Researcher: The target is a putative auto-transporter adhesin head GIN domain-containing protein from Parabacteroides: MRTRMMALFALIAFCVMPIEAKKVKGNGDIITKEISVRDYSAIKVGSTAMGYSDSWFSLFSRGGNPSYVFGYTQGESASLRITIDENLYPYINVQVKNEELSISTENGTQLSPTRFKIEGTSKKLEKIQMSGCMDFVLRSALSGDDLEIIATRGSDVKMEQPINVSNCIIEATSGSDIIFNDLTTRIIRGRASGGSDLKLTGKAENGEYSASGGSDIKAYDLILNQLECSASGGSDIYTHVTDYIKASASGGSDVHYKGSARSDTSTSGGSDIIKEGN

The starting design is a 94-residue minibinder: DAEEELEEFLKFVIRKKKEAEEFKKSKPSEEEIKEKKKEVKENYKILFRLAFQAESLAKDEEQKEKIEKIVEEAEKELEEILKILKKAEKAARQ

A model of the two together, with the target as the first chain:
């Protein structure tokens, strides 16, 4: 009777104890897995506990963490390949639901891969959402109607190939950066906050920029017809506009613009809006 | 303990803000300011790696709320450093 009561009490206590996180170091035996996936038009890389460290000081000595990359190619069919240490692959969750490819790590785990990359292909891509330790890189030209990019919590998105879309919405927050090397669109809306940067090259008809919290929008090389923009909280916007610009700057922020546009400007709090030429 | 690492990192960022004020007073070049901005950007990345580690170990909602407050405060301090660097940059362009 006492033995059964002690066992039952111990079982109950065990069942309510929180689960401790697992730390798993890559074994260095690199594999590549090809994963059969349904076609997808959205990518979401979420909570990935990669590159764990016993002390935050060690992150300085490495010259930054290893960069883990999702490389994307627009092609004729859907595919997915994951390259990672053999012993870490079982902790990677991959799902396609409602045309959204989702990649995450198993809850309660912290992984330390020696190598980690993902290569994805699909017929179209309309949404990219990056959070955590992984960066996104466009590996091919991209065409489509709508494109939305969200980069947050220290993730970067590098769109280094030509892009032709009708509407482009991008947001970088919490120390994240988004780079476009050759964007053609009608409408661009760009927001940068929390120490994030946008670097934009190409052309568009109409734009809306917002920079705050020590962020920069570097878009001298993206030629717009019309722009409405605001900079606040020690942020900078650099832009080139041909027809019309409405700009506001506050909180020690600056807007630098060039081109032939007529302008409506408003400044406060030690901010400047400066025309840098035509 | 991941929460403790976050608290130590917050103290480190607060010291960096004080150092940024002295850095501004030294009238640094635009290139020196650019390098300092890179350091702040790396500190954002470190912050969120620590935040994720702490979040993965949080045992209840009370601990999650405490972690969130520490992260928010550290973010605020990093933004203040960027504002200090912006003032130094404006002075350097004169």

Where do they meet?

Modeller: Every structure and binding outcome here is predicted, and none is measured. Binder helices 2 and 3 lie across the target's glycine-rich loops, with lysines reaching aspartates on the neighbouring strands. Binder helices 1 and 2 also meet a hydrophobic helical patch formed by target W56, L59 and F60.

Researcher: The first round makes D1S, I46V and R49M. Loop residue D1 has no lasting target contact. On helix 2, I46 rests against target L59 and F60, and R49 against target N65 and C133. What happens?

Modeller: The variant underperforms the start in silico. S1 stays free, V46 only grazes the hydrophobic patch, and M49 meets target G51 and C133 but leaves N65. Looser packing or the loss of arginine's polar tip may be responsible.

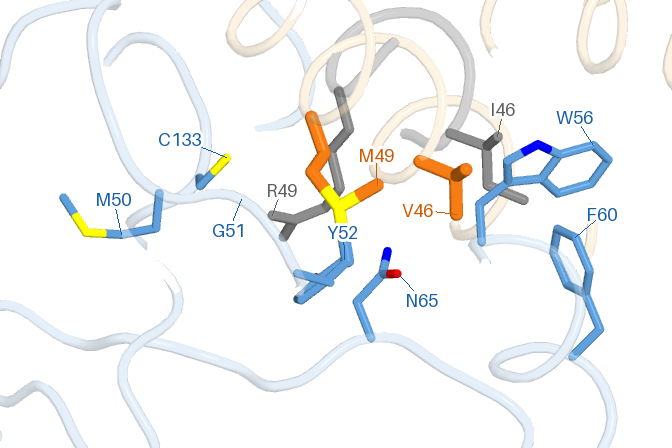
R49M and I46V near target G51, F60, N65 and C133, with old side chains gray, new ones orange and target residues blue. The close-ups each come from a single predicted structure, whose polar contacts are dashed; the text counts only contacts that most of the models share.

Researcher: What about K41R and Y44V on helix 2? K41 forms salt bridges with target D177 and D197 and hydrogen-bonds to the G195 backbone. Y44 covers target G175, G194 and G195.

Modeller: That underperforms by a wide margin. R41 shifts to target D197, D216 and the G214 backbone, while V44 keeps only target G175. Glycines leave backbone exposed, which a flat ring probably covers better than valine, though either edit could contribute.

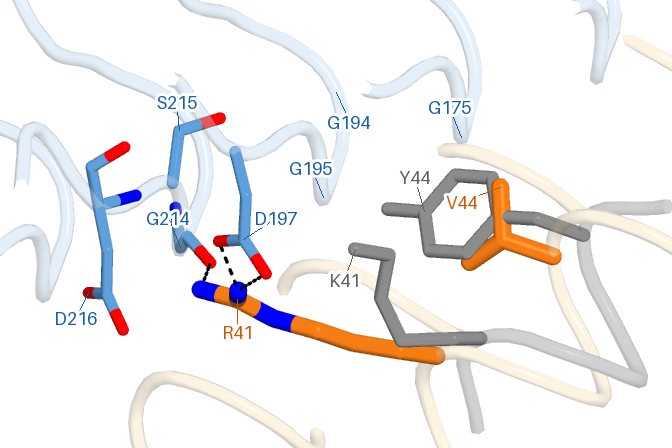
K41R and Y44V beside target G175, G194, G195, D197 and D216.

Researcher: Next come L50E and S56D on helix 2, and E79K on helix 3. L50 touches target W56, S56 hydrogen-bonds to target Q110, and E79 lies against target G213.

Modeller: In silico, this underperforms heavily, and the binder shifts position. E50 stays against target W56, D56 merely brushes target A49, and K79 loses steady contact. Pressing a carboxylate against tryptophan is one plausible cost.

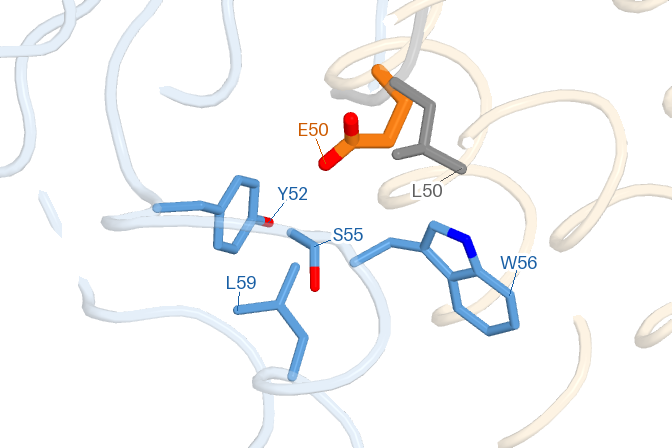
L50E among target Y52, S55, W56 and L59.

Researcher: And F12Y, Y44E and L57F? F12 on helix 1 touches target W56 and F60, Y44 covers the glycine loops, and L57 on helix 2 meets target A21.

Modeller: Together they greatly underperform. Y12 keeps its partners and F57 adds target K23 and Q110, but E44 hardly reaches the glycines, and binder K41 loses target G195. Removing the ring at 44 seems the likeliest cause.

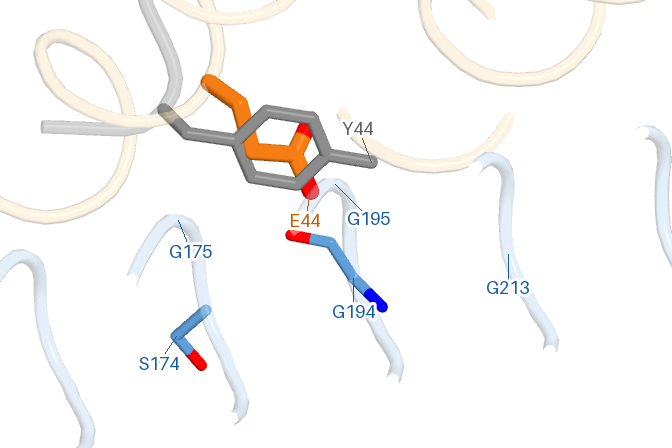
Y44E facing target S174, G175, G194 and G195.

Researcher: How do E79K and L82A fare? These helix 3 positions rest on target G213 and G214, respectively.

Modeller: They underperform sharply in silico. K79 still reaches target G213, but A82 only skims target G214, and binder E55 loses its salt bridge to target R153. Alanine may be too short to fill the space.

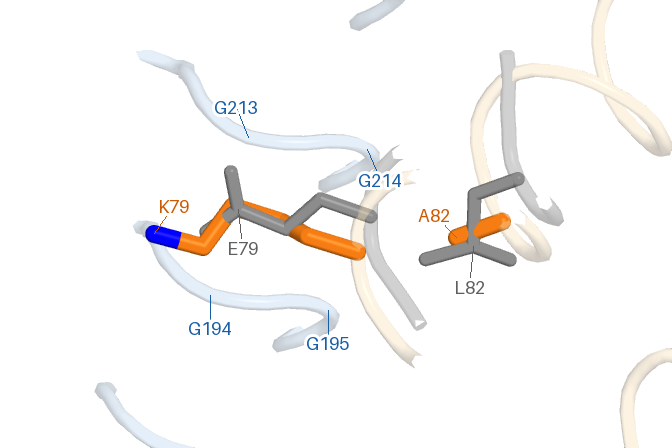
E79K and L82A beside target G213 and G214.

Researcher: Another round combines R49N, E79S and K83S. R49 touches target N65 and C133, E79 target G213, and K83, on helix 3, target G233.

Modeller: The combination underperforms substantially. N49 touches target L59 and hydrogen-bonds to N65, S79 bonds to the target G213 backbone, and S83 grazes target G234. The new hydrogen bonds apparently cannot replace the packing of longer side chains.

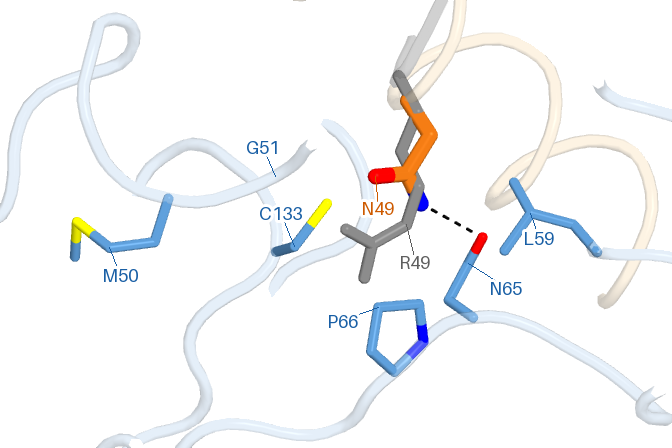
R49N near target L59, N65 and C133.

Researcher: What of F12R, I46H and F52Y? F12 and I46 sit on the hydrophobic patch, and F52, on helix 2, meets target S47 and T48.

Modeller: This roughly ties in silico, so the start remains the running best. R12 touches target W56, and H46 target W56 and L59. Binder Y52 hydrogen-bonds to the target S47 backbone and touches M50, while binder E5 and F9 lose target W56. Gains and losses may cancel.

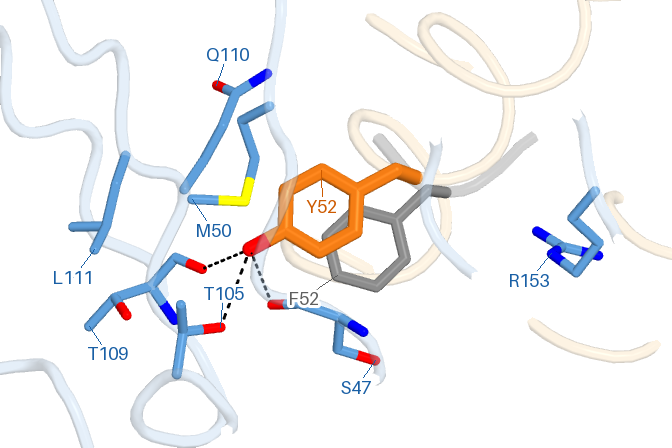
F52Y near target S47, M50, Q110 and R153.

Researcher: Consider E5A, F12Q and E75K. E5 on helix 1 hydrogen-bonds to the target W56 backbone, F12 touches target W56 and F60, and E75 on helix 3 hydrogen-bonds to target S174.

Modeller: That set underperforms by a large margin. None of the new residues holds a steady contact, and the binder settles differently. Removing anchors from both helices probably lets it slide.

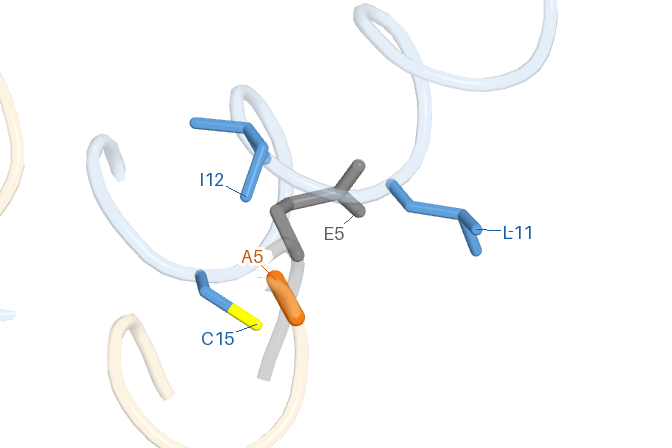
E5A, with the old binder laid onto the new pose, near target L11, I12 and C15.

Researcher: Suppose E42D accompanies L82A. E42 on helix 2 has no steady partner, while L82 touches target G214.

Modeller: The pair strongly underperforms in silico. D42 remains free, and A82 makes only glancing contact with the glycine loops. Both variants containing L82A suffer, suggesting that leucine's bulk matters, although neither isolates it.

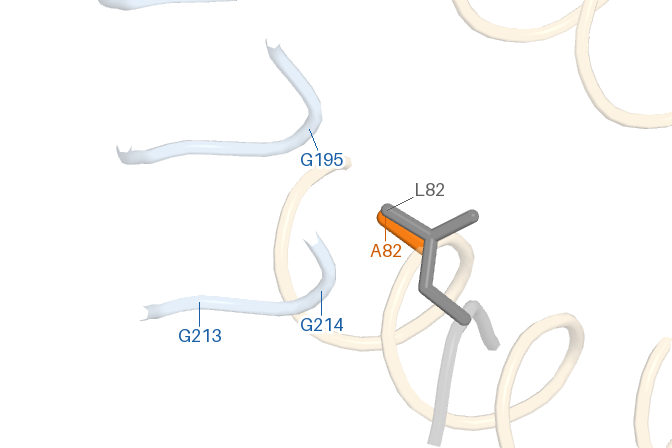
L82A opposite target G195, G213 and G214.

Researcher: And Y44T, E55Q and E79S? Y44 covers the glycines, E55 on helix 2 pairs with target R153, and E79 touches target G213.

Modeller: This underperforms the start severely. T44 and S79 scarcely reach the loops, Q55 loses contact, and binder K41 lets go of target G195. Lost packing and the missing salt bridge could both contribute.

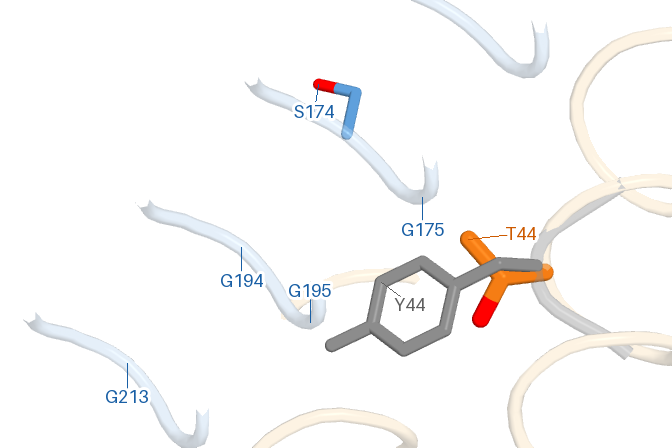
Y44T beside target S174, G175, G194 and G195.

Researcher: Now take E42K and K83Y. E42 lacks a steady contact, and K83 rests on target G233.

Modeller: The variant outperforms the start in silico and becomes the running best, carrying both edits forward. K42 lies against target F60 and hydrogen-bonds to its backbone, while Y83 covers target G234. The added anchor, the ring over glycine, or both may explain the gain.

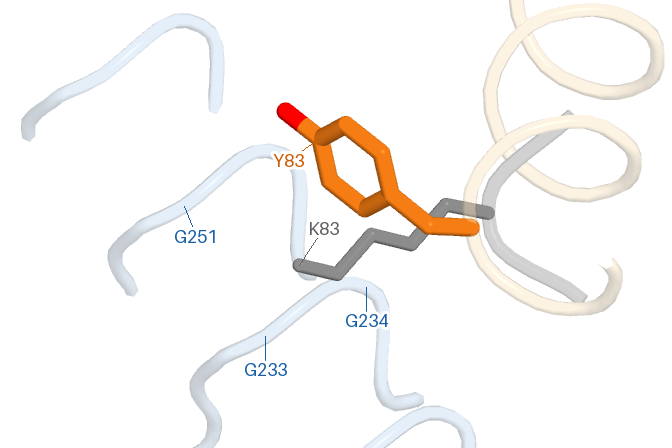
K83Y near target G233, G234 and G251.

Researcher: On that design, what do Y44V, I46V and R49K do? Y44 now covers target S174 as well as the glycines and bonds to the G194 backbone. I46 touches target L59 and F60, and R49 target G51, L59, N65 and C133.

Modeller: They underperform the running best. V46 keeps its partners, but V44 retains only target S174 and G175, and K49 only target N65 and C133. Reduced reach at 44 and 49 is the likely cost.

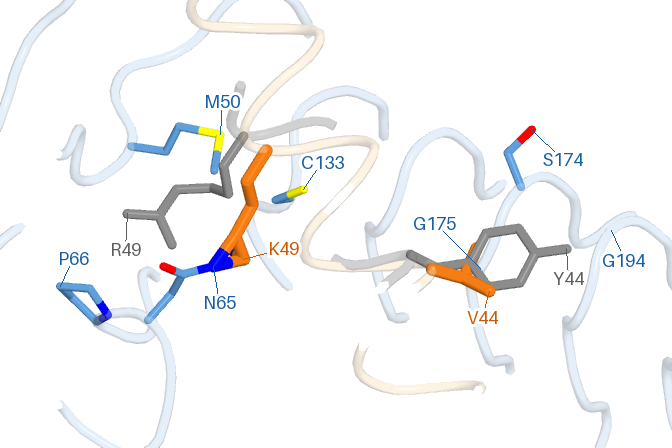
R49K and Y44V with target N65, C133, S174, G175 and G194.

Researcher: How about K34E, F52L and Q53P, all on helix 2? K34 has no steady contact. F52 touches target S47, G132, C133 and R153, and Q53 meets target Y52 and Q110, with a backbone hydrogen bond to the latter.

Modeller: In silico this outperforms the running best and replaces it, so all three edits stay. E34 is free, L52 touches target G132, and P53 target Q110. Binder E5 gains a hydrogen bond to target Y52. The edited positions lose contacts and proline usually strains helices, so the contacts do not readily explain the gain.

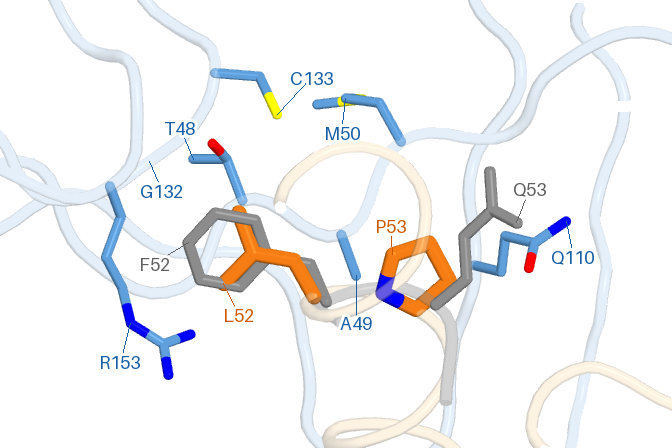
F52L and Q53P near target Q110, G132, C133 and R153.

Researcher: Then E55D and K86M? E55 pairs with target R153. K86 on helix 3 touches target G234 and forms salt bridges with D236 and D254.

Modeller: These greatly underperform the running best. D55 hardly reaches target R153, and M86 lies along target G252, S253 and D254 with no charge to offer. Losing salt bridges at both positions probably accounts for it.

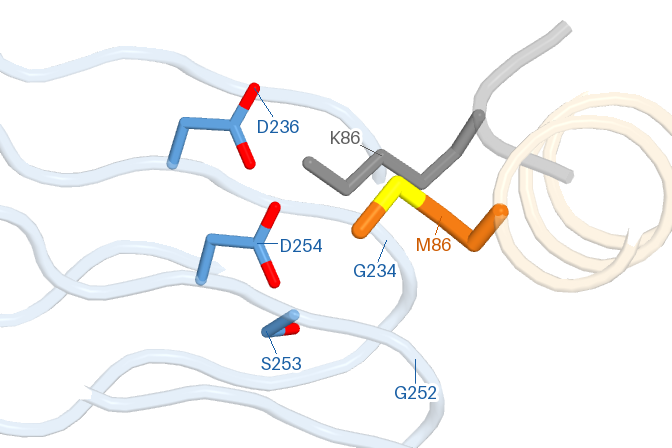
K86M among target G234, D236, G252, S253 and D254.

Researcher: What happens with F12Y and I46V? F12 touches target W56 and F60, and I46 target L59 and F60.

Modeller: The result is about level in silico, and neither edit is kept. Both new residues retain those partners, suggesting that the patch tolerates conservative changes in this design.

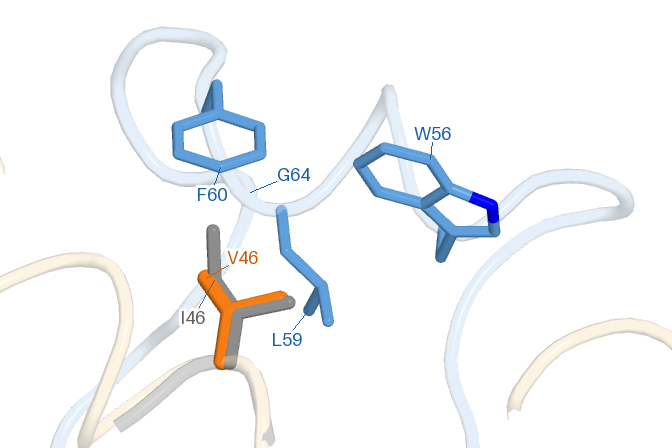
I46V beside target W56, L59, F60 and G64.

Researcher: Which design is best overall?

Modeller: The one carrying K34E, E42K, F52L, Q53P and K83Y, which far outperforms the start in silico and has a confidently predicted interface: DAEEELEEFLKFVIRKKKEAEEFKKSKPSEEEIEEKKKEVKKNYKILFRLALPAESLAKDEEQKEKIEKIVEEAEKELEEILYILKKAEKAARQ

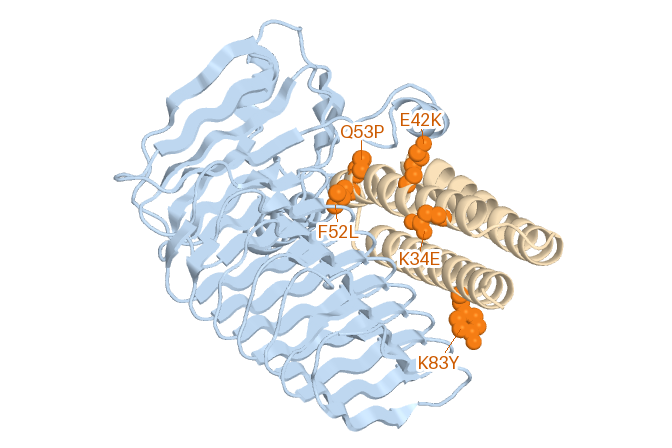
The whole final complex, with the target pale blue, the binder pale orange and side chains that differ from the start as orange spheres.

Researcher: What does this target want from a binder?

Modeller: Since edits come in groups, individual preferences are inferences. The predictions favor broad or long side chains over the target's glycine loops, especially binder Y44 and L82, with E79 and Y83 alongside. They also favor complementary charges with enough reach: binder K41, K45, K86 and K90 facing the target's aspartates, and E55 facing target R153. Binder R49 and E75 supply hydrogen bonds to target N65 and S174, respectively.

At the hydrophobic patch, the favored design uses nonpolar F9, F12, I46 and L50, with E5 and K42 making hydrogen bonds at the edges. Binder positions 12, 46, 52 and 53 allow some variation. The predictions disfavor combinations that remove the ring at 44, shrink 49 or 82, put an acid at 50, strip the anchors at 5, 12 and 75 together, or break the salt bridges at 55 and 86.